A phenylalanine on a helix, with two histidines nearby, marks the site that an antibody Fv faces on this target, a bacterial nuclear transport factor 2 family protein.

Target sequence: MSLSIQHQLSDKNESEQCAILSDILNRLFIGDIAVETLFRADYQQNTDGKTLDLVDFKQHVSFLRQHVSKIQFNVVDVCLHENRLGERHFVTITHLDQTESQLEVYMFIRFRDQKIESTHEVTRLISGNIIDRELASAVA

Starting Fv: VH: EVQLVESGGGLVQPGGSLRLSCEASEITSDEYIDNWVRQAPGKGLEWVSIIFRDGDTYYADSVKGRFTISRDNSKNTMYLQMNSLRAEDTAVYYCARDAGRPRLEFWGQGTLVTVSS VL: QSVLTQPPSVSAAPGQKVTISCSGSSSNSLAYLGSWYQQLPGTAPKLLIYDMLERASGIPDRFSGSKSGTSATLGITGLQTGDEADYYCGTVDIFTMSYVFGGGTKLTVL

Backbone model:
């Protein structure tokens, strides 16, 4: 049985929490973690004002995976308090033509019953095309 | 430049079957996402089916359950198996390739499928 | 399923300019991932514009794309008789994992 994100981060220093959360995000994106183990069925996501449910999120991740060579998450700030997690990360996307895009993401996560109930995030394009931001920005 | 060449079109009776092929000029097609798009005589373009890099497939509702897209990467060829054909399936069938950005960048010349008695 | 709406036909004289509209909805990818395709009589479609703004390789600069809200416009200046074709807008629907096309616009150069 997988441990919850809250449990995995418990009693860890900030550097360790960033590494753990980065590993979770990377494994989630390549399909090594089943979405249902981390997310509630009634999950709601807001990314830059766009609302998605769990089905939308899963389909978007699948679509993105089909159109990239590599995607890599690097969490650099994290703060966990009770049922809320705030974090900042960078996403680096290597496209099939080997060009790269990078985004900075600020995300707040709410948990219920040890699963992700909702996320709210804003994104900023660091480098690459603005269209890459639209392709990549709806991911947790 | 990638060239896509369709084949296998022809005349078939309603209820019949036909298999279309799309051969690509480049050796590897495992990096690309391939589509079938059809055009009935005098009508517009209608998306039919897609096969993703990992082999996942999706279909237009009008063909779901009757058509099957597949790919043989060793032959650099994509297929469309069409069963239970109907008169409304009469069209020129194009293969079209998404080359890594979500747009149909390369198109074949098309192959005509006619379904009539 | 997404619906893309185009006028059925447009016409103009050689040397003039014409625009062709494509309307989508707020929930589709037209403004971000949309494309324009040209289909000359008796030929396969060809990519003209991608990401609604960018010309495909080899496309002359008299073809241009623009977008506003959930709508997109193909502009063609300096019309030539060889531009007489059907023009389609299209986009990907990332939630149904499919492509969708507009109904097409027949351009007549008189």
């Amino acid at each position: 049985m997988s441990l919850s994100i809250q449990h995995q981060l418990s009693d860890k220093n900030e550097s360790e929490q960033c590494a753990i959360l980065s590993d979770i995000l990377n494994r989630l994106f390549i399909g090594d973690i089943a979405v249902e183990t981390l997310f509630r069925a009634d999950y709601q996501q807001n990314t830059d004002g766009k609302t998605l449910d769990l089905v939308d999120f899963k389909q978007h991740v699948s679509f993105l995976r089909q159109h990239v060579s590599k995607i890599q998450f690097n969490v650099v700030d994290v703060c966990l308090h009770e049922n809320r997690l705030g974090e900042r990360h960078f996403v680096t996307i290597t496209h099939l033509d080997q060009t790269e895009s990078q985004l900075e993401v600020y995300m707040f996560i709410r948990f219920r019953d040890q699963k992700i109930e909702s996320t709210h995030e804003v994104t900023r394009l660091i480098s690459g095309n603005i269209i890459d931001r639209e392709l990549a920005s709806a991911v947790a | 430049e990638v060239q896509l060449v369709e084949s296998g079109g022809g005349l078939v009776q309603p209820g019949g079957s036909l298999r279309l092929s799309c051969e690509a000029s480049e050796i590897t097609s495992d990096e690309y996402i391939d589509n079938w798009v059809r055009q009935a005589p005098g009508k517009g373009l209608e998306w039919v089916s897609i096969i993703f890099r990992d082999g996942d497939t999706y279909y237009a509702d009008s063909v779901k359950g009757r058509f099957t897209i597949s790919r043989d990467n060793s032959k650099n060829t994509m297929y469309l198996q069409m069963n239970s054909l109907r008169a409304e399936d009469t069209a020129v069938y194009y293969c079209a390739r998404d080359a890594g950005r979500p747009r149909l960048e390369f198109w074949g010349q098309g192959t005509l499928v006619t379904v009539s008695s | 399923q997404s619906v893309l709406t185009q006028p059925p036909s447009v016409s103009a004289a050689p040397g003039q300019k014409v625009t062709i509209s494509c309307s989508g909805s707020s929930s589709n990818s037209l403004a971000y991932l949309g494309s324009w395709y040209q289909q000359l009589p008796g030929t396969a479609p060809k990519l003209l514009i991608y990401d609604m703004l960018e010309r495909a390789s080899g496309i002359p600069d008299r073809f241009s794309g623009s977008k506003s809200g959930t709508s997109a416009t193909l502009g063609i200046t300096g019309l030539q008789t060889g531009d007489e074709a059907d023009y389609y807008c299209g986009t990907v629907d990332i939630f149904t994992m499919s492509y969708v096309f507009g109904g097409g616009t027949k351009l007549t150069v008189l």

Residues are numbered sequentially along each chain, not by an antibody scheme. All structures are computed, and each outcome reflects a model's assessment of the interface rather than a measurement. The starting Fv is the first running best.

Q: Is light-chain M97Y predicted to bind better than, worse than, or the same as the running best?

A: Worse. Met97 in CDR-L3 rests against target Ser62 and Phe63. With tyrosine, the model finds no reliable pose, perhaps because a rigid ring cannot fit where flexible methionine does.

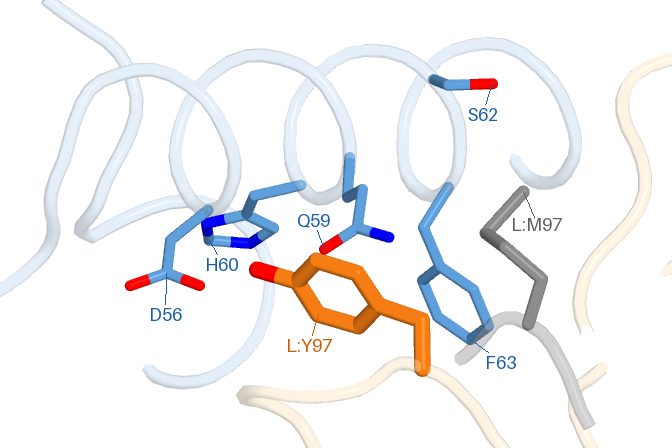
Light-chain M97Y is shown with the old side chain gray, the new one orange, and target Asp56, Gln59, His60, Ser62 and Phe63 blue. These views use one predicted model apiece and draw its polar contacts as dashes; the text counts only contacts that most of the models share.

Q: Does light-chain I94N damage predicted binding?

A: It does; modelled binding suffers. Ile94 in CDR-L3 lies against target His60 and Phe63, whereas the asparagine candidate cannot be placed with confidence. A polar amide is probably a poor cover for those rings.

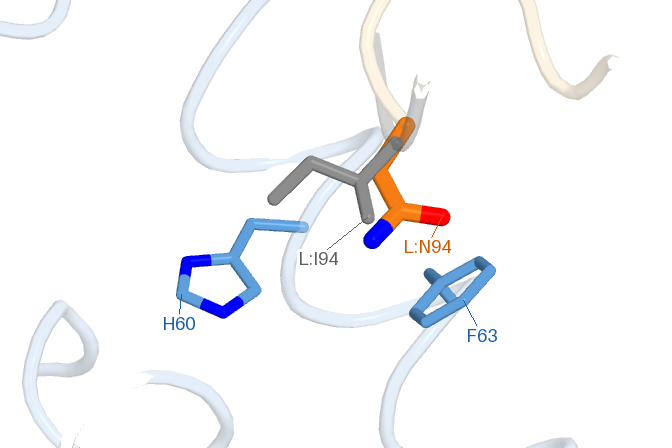
Light-chain I94N is laid onto the earlier pose beside target His60 and Phe63.

Q: What is the verdict on heavy-chain P102S/light-chain L33I: tighter, looser, or the same predicted binding?

A: Tighter, and both swaps are carried forward. In CDR-H3, serine gives up proline's packing against target Phe63 and His67 and only grazes the histidine. In CDR-L1, isoleucine keeps leucine's contact with target Leu135 and adds Phe63.

Elsewhere, heavy-chain Phe52 meets target His67, heavy-chain Asp56 hydrogen-bonds to target Gln66, and heavy-chain Arg103 pairs with target Asp97. Heavy-chain Ile33 and Arg53 lose contacts with target Gln66, and heavy-chain Asp98 loses its bond to target His67. Neither swap can be credited alone.

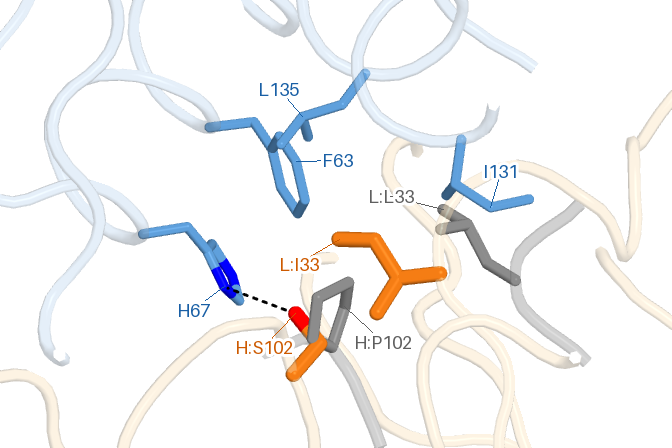
Heavy-chain P102S/light-chain L33I appears with target Phe63, His67, Ile131 and Leu135.

Q: Is light-chain N28K/A31S expected to bind better, worse, or the same?

A: Better, making this the running best. In CDR-L1, Asn28 has no steady partner, but the longer, positive lysine forms a salt bridge with target Asp56. Ser31 in the same loop settles against target Glu134, which alanine only brushes. The charge pair is a plausible cause, though the swaps are not tested separately.

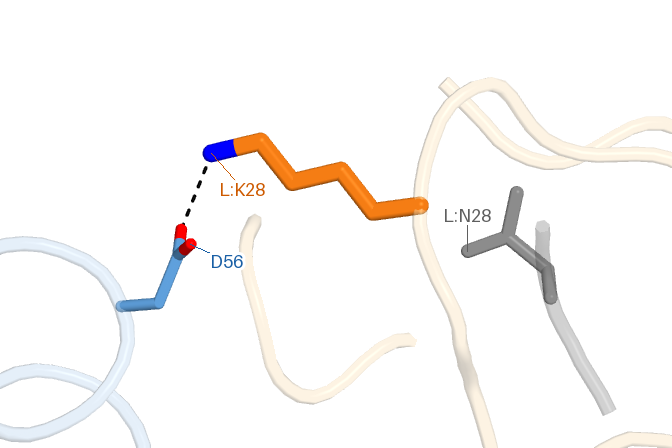
Light-chain N28K appears with target Asp56, the old binder laid onto the new pose.

Q: Does heavy-chain A99F/light-chain E54G harm modelled binding?

A: It does, severely. In the running best, Ala99 of CDR-H3 skims target Leu96 and Asp97, and Glu54 of CDR-L2 hydrogen-bonds to target Asn129. The candidate has no dependable pose. Crowding by the ring, removal of the hydrogen-bonding side chain, or both could be responsible.

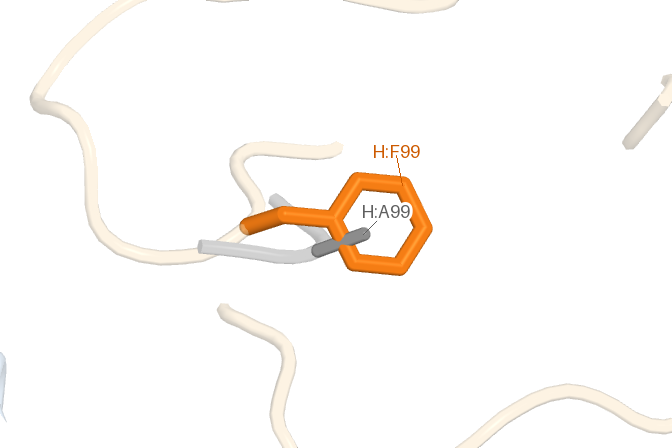
Heavy-chain A99F is shown with no target residue close enough to draw.

Q: For heavy-chain F52Y, is predicted binding tighter, looser, or the same?

A: About the same, so phenylalanine stays. Either ring at this CDR-H2 position lies against target Gln66 and His67. Tyrosine adds a hydrogen bond to the histidine, which may only repay the cost of taking its hydroxyl out of water.

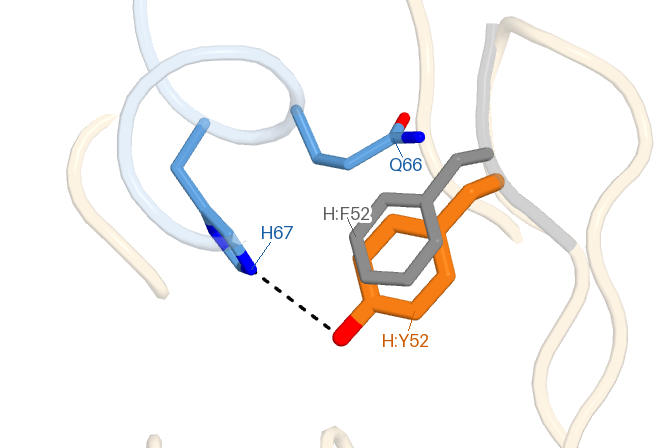
Heavy-chain F52Y appears with target Gln66 and His67.

Q: Is heavy-chain S102I better, worse, or the same for predicted binding?

A: Far better, and it joins the running best. Serine in CDR-H3 hardly reaches target Phe63 and His67, while isoleucine packs against both. Covering those rings with a branched nonpolar side chain probably explains the gain, which comes even though light-chain Glu54 loses its bond to target Asn129.

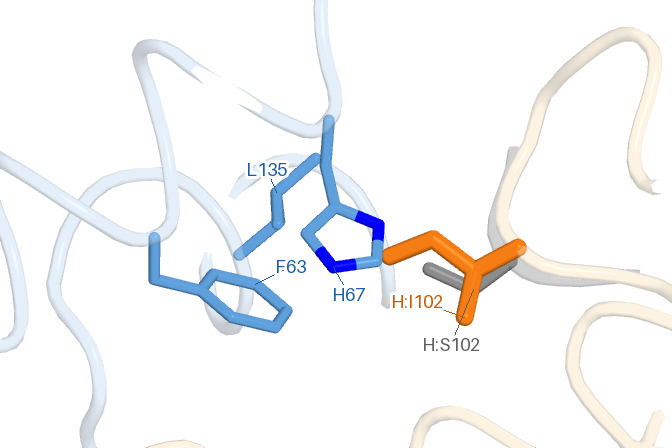
Heavy-chain S102I appears with target Phe63, His67 and Leu135.

Q: Does heavy-chain F52W/G100T damage expected binding?

A: It does, badly. Phe52 in CDR-H2 leans on target Gln66 and His67, and Gly100 in CDR-H3 grazes target Leu96 and Asp97. Both swaps add bulk, which may not fit, but with no trustworthy pose the cause remains open.

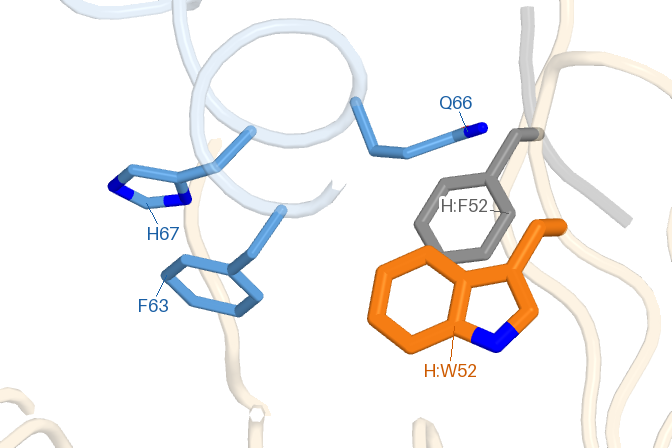
Heavy-chain F52W appears with target Phe63, Gln66 and His67.

Q: What is the verdict on heavy-chain G100A: tighter, looser, or the same modelled binding?

A: Much looser. Alanine turns glycine's faint contact with target Asp97 into packing, while light-chain Ile94 loses a backbone hydrogen bond to target Gln59. Glycine may allow a CDR-H3 shape or a close approach that even a methyl group disturbs.

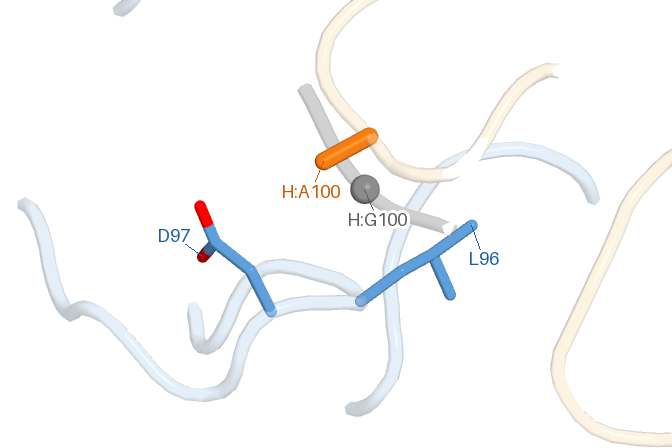
Heavy-chain G100A appears with target Leu96 and Asp97.

Q: Is heavy-chain G100A/light-chain M52N predicted to bind better, worse, or the same?

A: Worse. Alanine again meets target Asp97 and now bonds backbone to backbone with target Leu96, but neighbouring heavy-chain Arg101 loses its hydrogen bond to target Thr99. In CDR-L2, asparagine brushes target Ile131, where methionine has no steady contact. The new contacts may come at the expense of the arginine's placement.

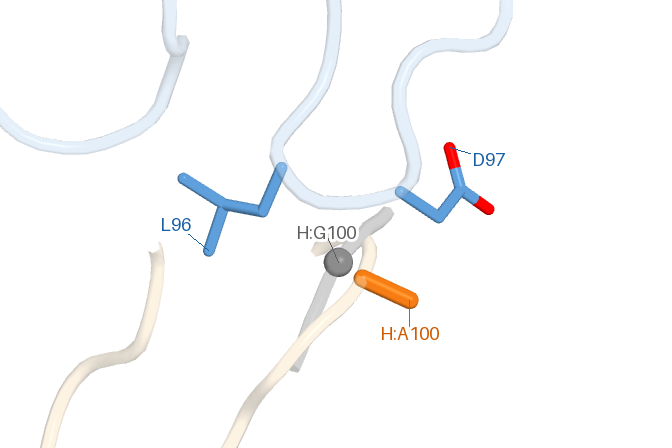
Heavy-chain G100A is drawn beside target Leu96 and Asp97.

Q: Does heavy-chain F52L impair computed binding?

A: It does; predicted binding weakens. Leucine keeps contact with target Gln66 but loses His67, and light-chain Ile94 and Phe95 lose contacts with target Gln59. Since tyrosine is tolerated here, a flat six-membered ring seems suited to spanning the glutamine and histidine.

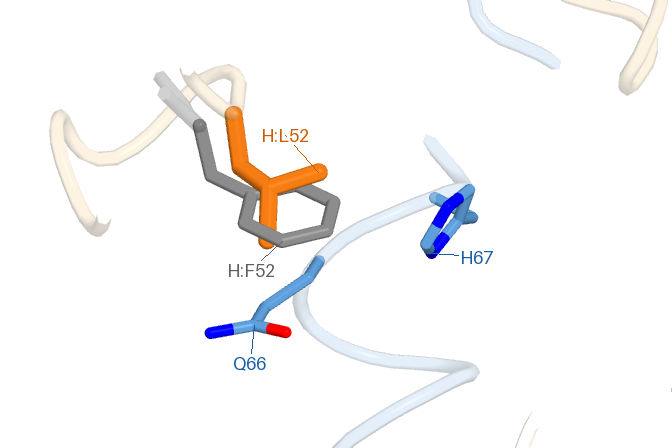
Heavy-chain F52L appears with target Gln66 and His67.

Q: Does heavy-chain D98E give tighter, looser, or the same predicted binding?

A: Looser. Asp98 in CDR-H3 only skims target His67 and Leu96. The longer glutamate hydrogen-bonds to that histidine, but the backbone bond from light-chain Ile94 to target Gln59 disappears. The extra length may shift how the Fv sits.

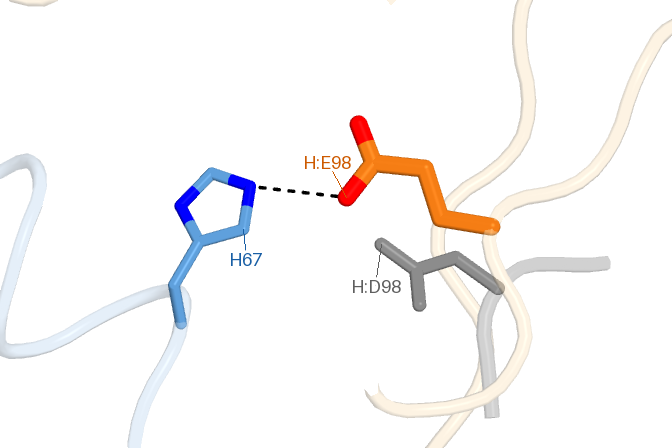
Heavy-chain D98E appears with target His67.

Q: Is heavy-chain A99N better, worse, or the same for modelled binding?

A: Far worse. Like alanine, asparagine makes only glancing contact with target Leu96 and Asp97, while light-chain Phe95 slips off target Gln59. These contacts hardly explain so large a drop; CDR-H3 may need a small residue here to hold its shape.

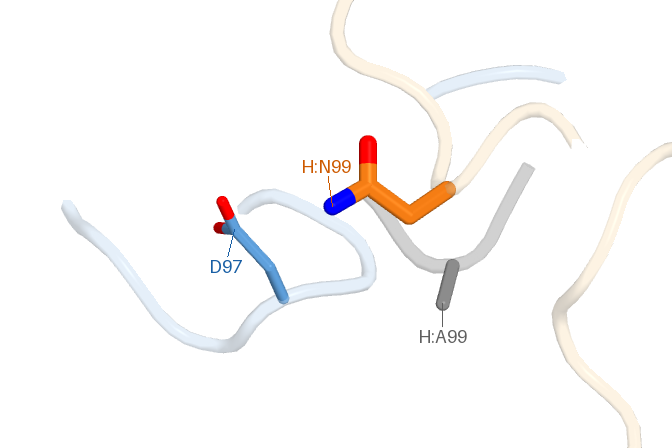
Heavy-chain A99N appears with target Asp97.

Q: Does heavy-chain Y32G damage predicted binding?

A: It does. Tyr32 in CDR-H1 lightly touches target Leu96, and glycine has no lasting contact. With so little direct contact lost, the ring's main job may be to support its own loop.

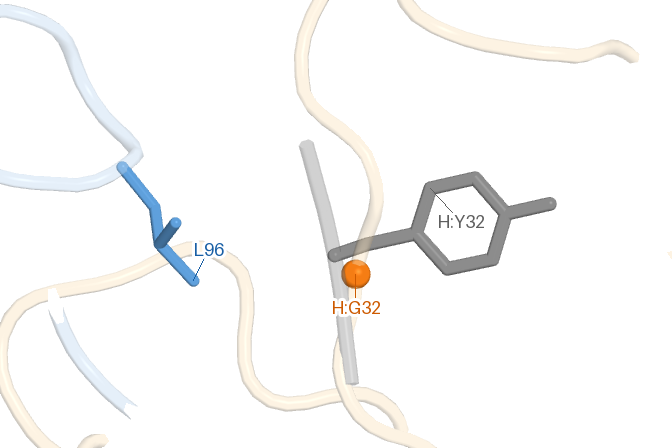
Heavy-chain Y32G appears with target Leu96.

Q: What is the verdict on heavy-chain G100A/light-chain I94P: tighter, looser, or the same expected binding?

A: Looser. Proline keeps isoleucine's backbone bond to target Gln59 and its contact with Phe63, but no longer packs against Gln59 or His60. Alanine gains a backbone bond to target Leu96 and contact with Asp97. Heavy-chain Arg101 loses its bond to target Thr99, and light-chain Phe95 leaves target Asp56. Since G100A alone fares far worse than the running best, the drop cannot be pinned on proline.

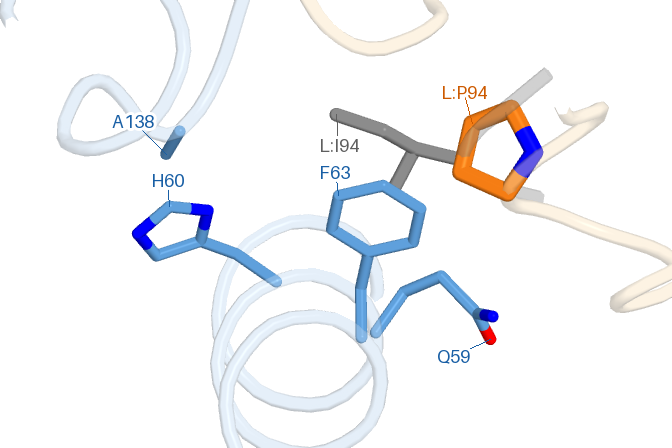
Light-chain I94P appears with target Gln59, His60, Phe63 and Ala138.

Q: Is heavy-chain G100A/light-chain E54K predicted to bind better, worse, or the same?

A: Far worse. Lysine, like glutamate, scarcely reaches target Asn129. Alanine grazes target Gln66, His67 and Leu96, leaving Asp97. Heavy-chain Ile33 and Arg53 trade target Leu96 for Gln66, and heavy-chain Asp56 loses its bond to that glutamine. This suggests a displaced heavy chain, though the charge reversal's share is unknown.

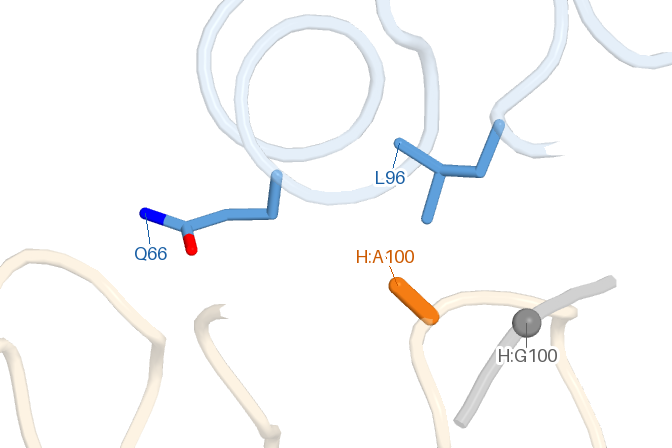
Heavy-chain G100A appears with target Gln66 and Leu96, the old binder laid onto the new pose.

The best design overall carries heavy-chain P102I, reached through serine, and light-chain N28K/A31S/L33I. Its interface is modelled with confidence, and it is predicted to bind far better than the start.

Final Fv: VH: EVQLVESGGGLVQPGGSLRLSCEASEITSDEYIDNWVRQAPGKGLEWVSIIFRDGDTYYADSVKGRFTISRDNSKNTMYLQMNSLRAEDTAVYYCARDAGRIRLEFWGQGTLVTVSS VL: QSVLTQPPSVSAAPGQKVTISCSGSSSKSLSYIGSWYQQLPGTAPKLLIYDMLERASGIPDRFSGSKSGTSATLGITGLQTGDEADYYCGTVDIFTMSYVFGGGTKLTVL

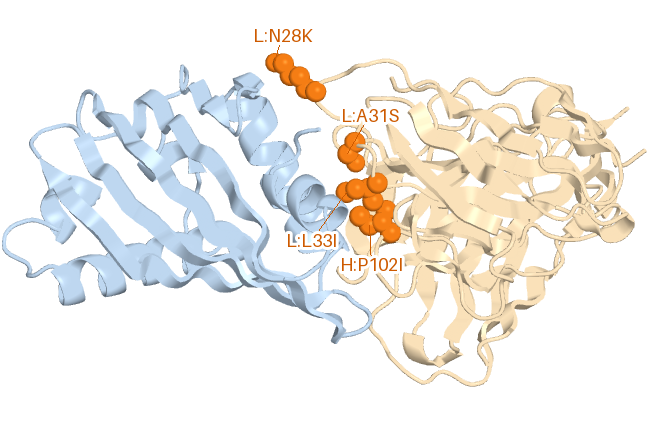
The final complex shows the target in pale blue, the binder in pale orange, and side chains that differ from the start as orange spheres.

The predictions favor nonpolar cover for target Phe63 and His67. The clearest case is isoleucine at heavy-chain 102, supported by light-chain Val92, Ile94 and Met97 and by phenylalanine or tyrosine at heavy-chain 52.

Around that core, the favored design supplies polar partners. Heavy-chain Arg101 and Arg103 pair with target Asp132 and Asp97, heavy-chain Asp54 and Asp56 bond to target Gln66, and heavy-chain Arg53 bonds to the target backbone. Light-chain Lys28 meets target Asp56, and light-chain Ile33 covers target Ile131 and Leu135, though each arrives alongside another swap.

The predictions also favor keeping heavy-chain Ala99 and Gly100 small and retaining heavy-chain Tyr32 and Asp98. They argue against asparagine at light-chain 94, tyrosine at light-chain 97, leucine at heavy-chain 52, and new hydrogen bonds that come at the cost of existing contacts.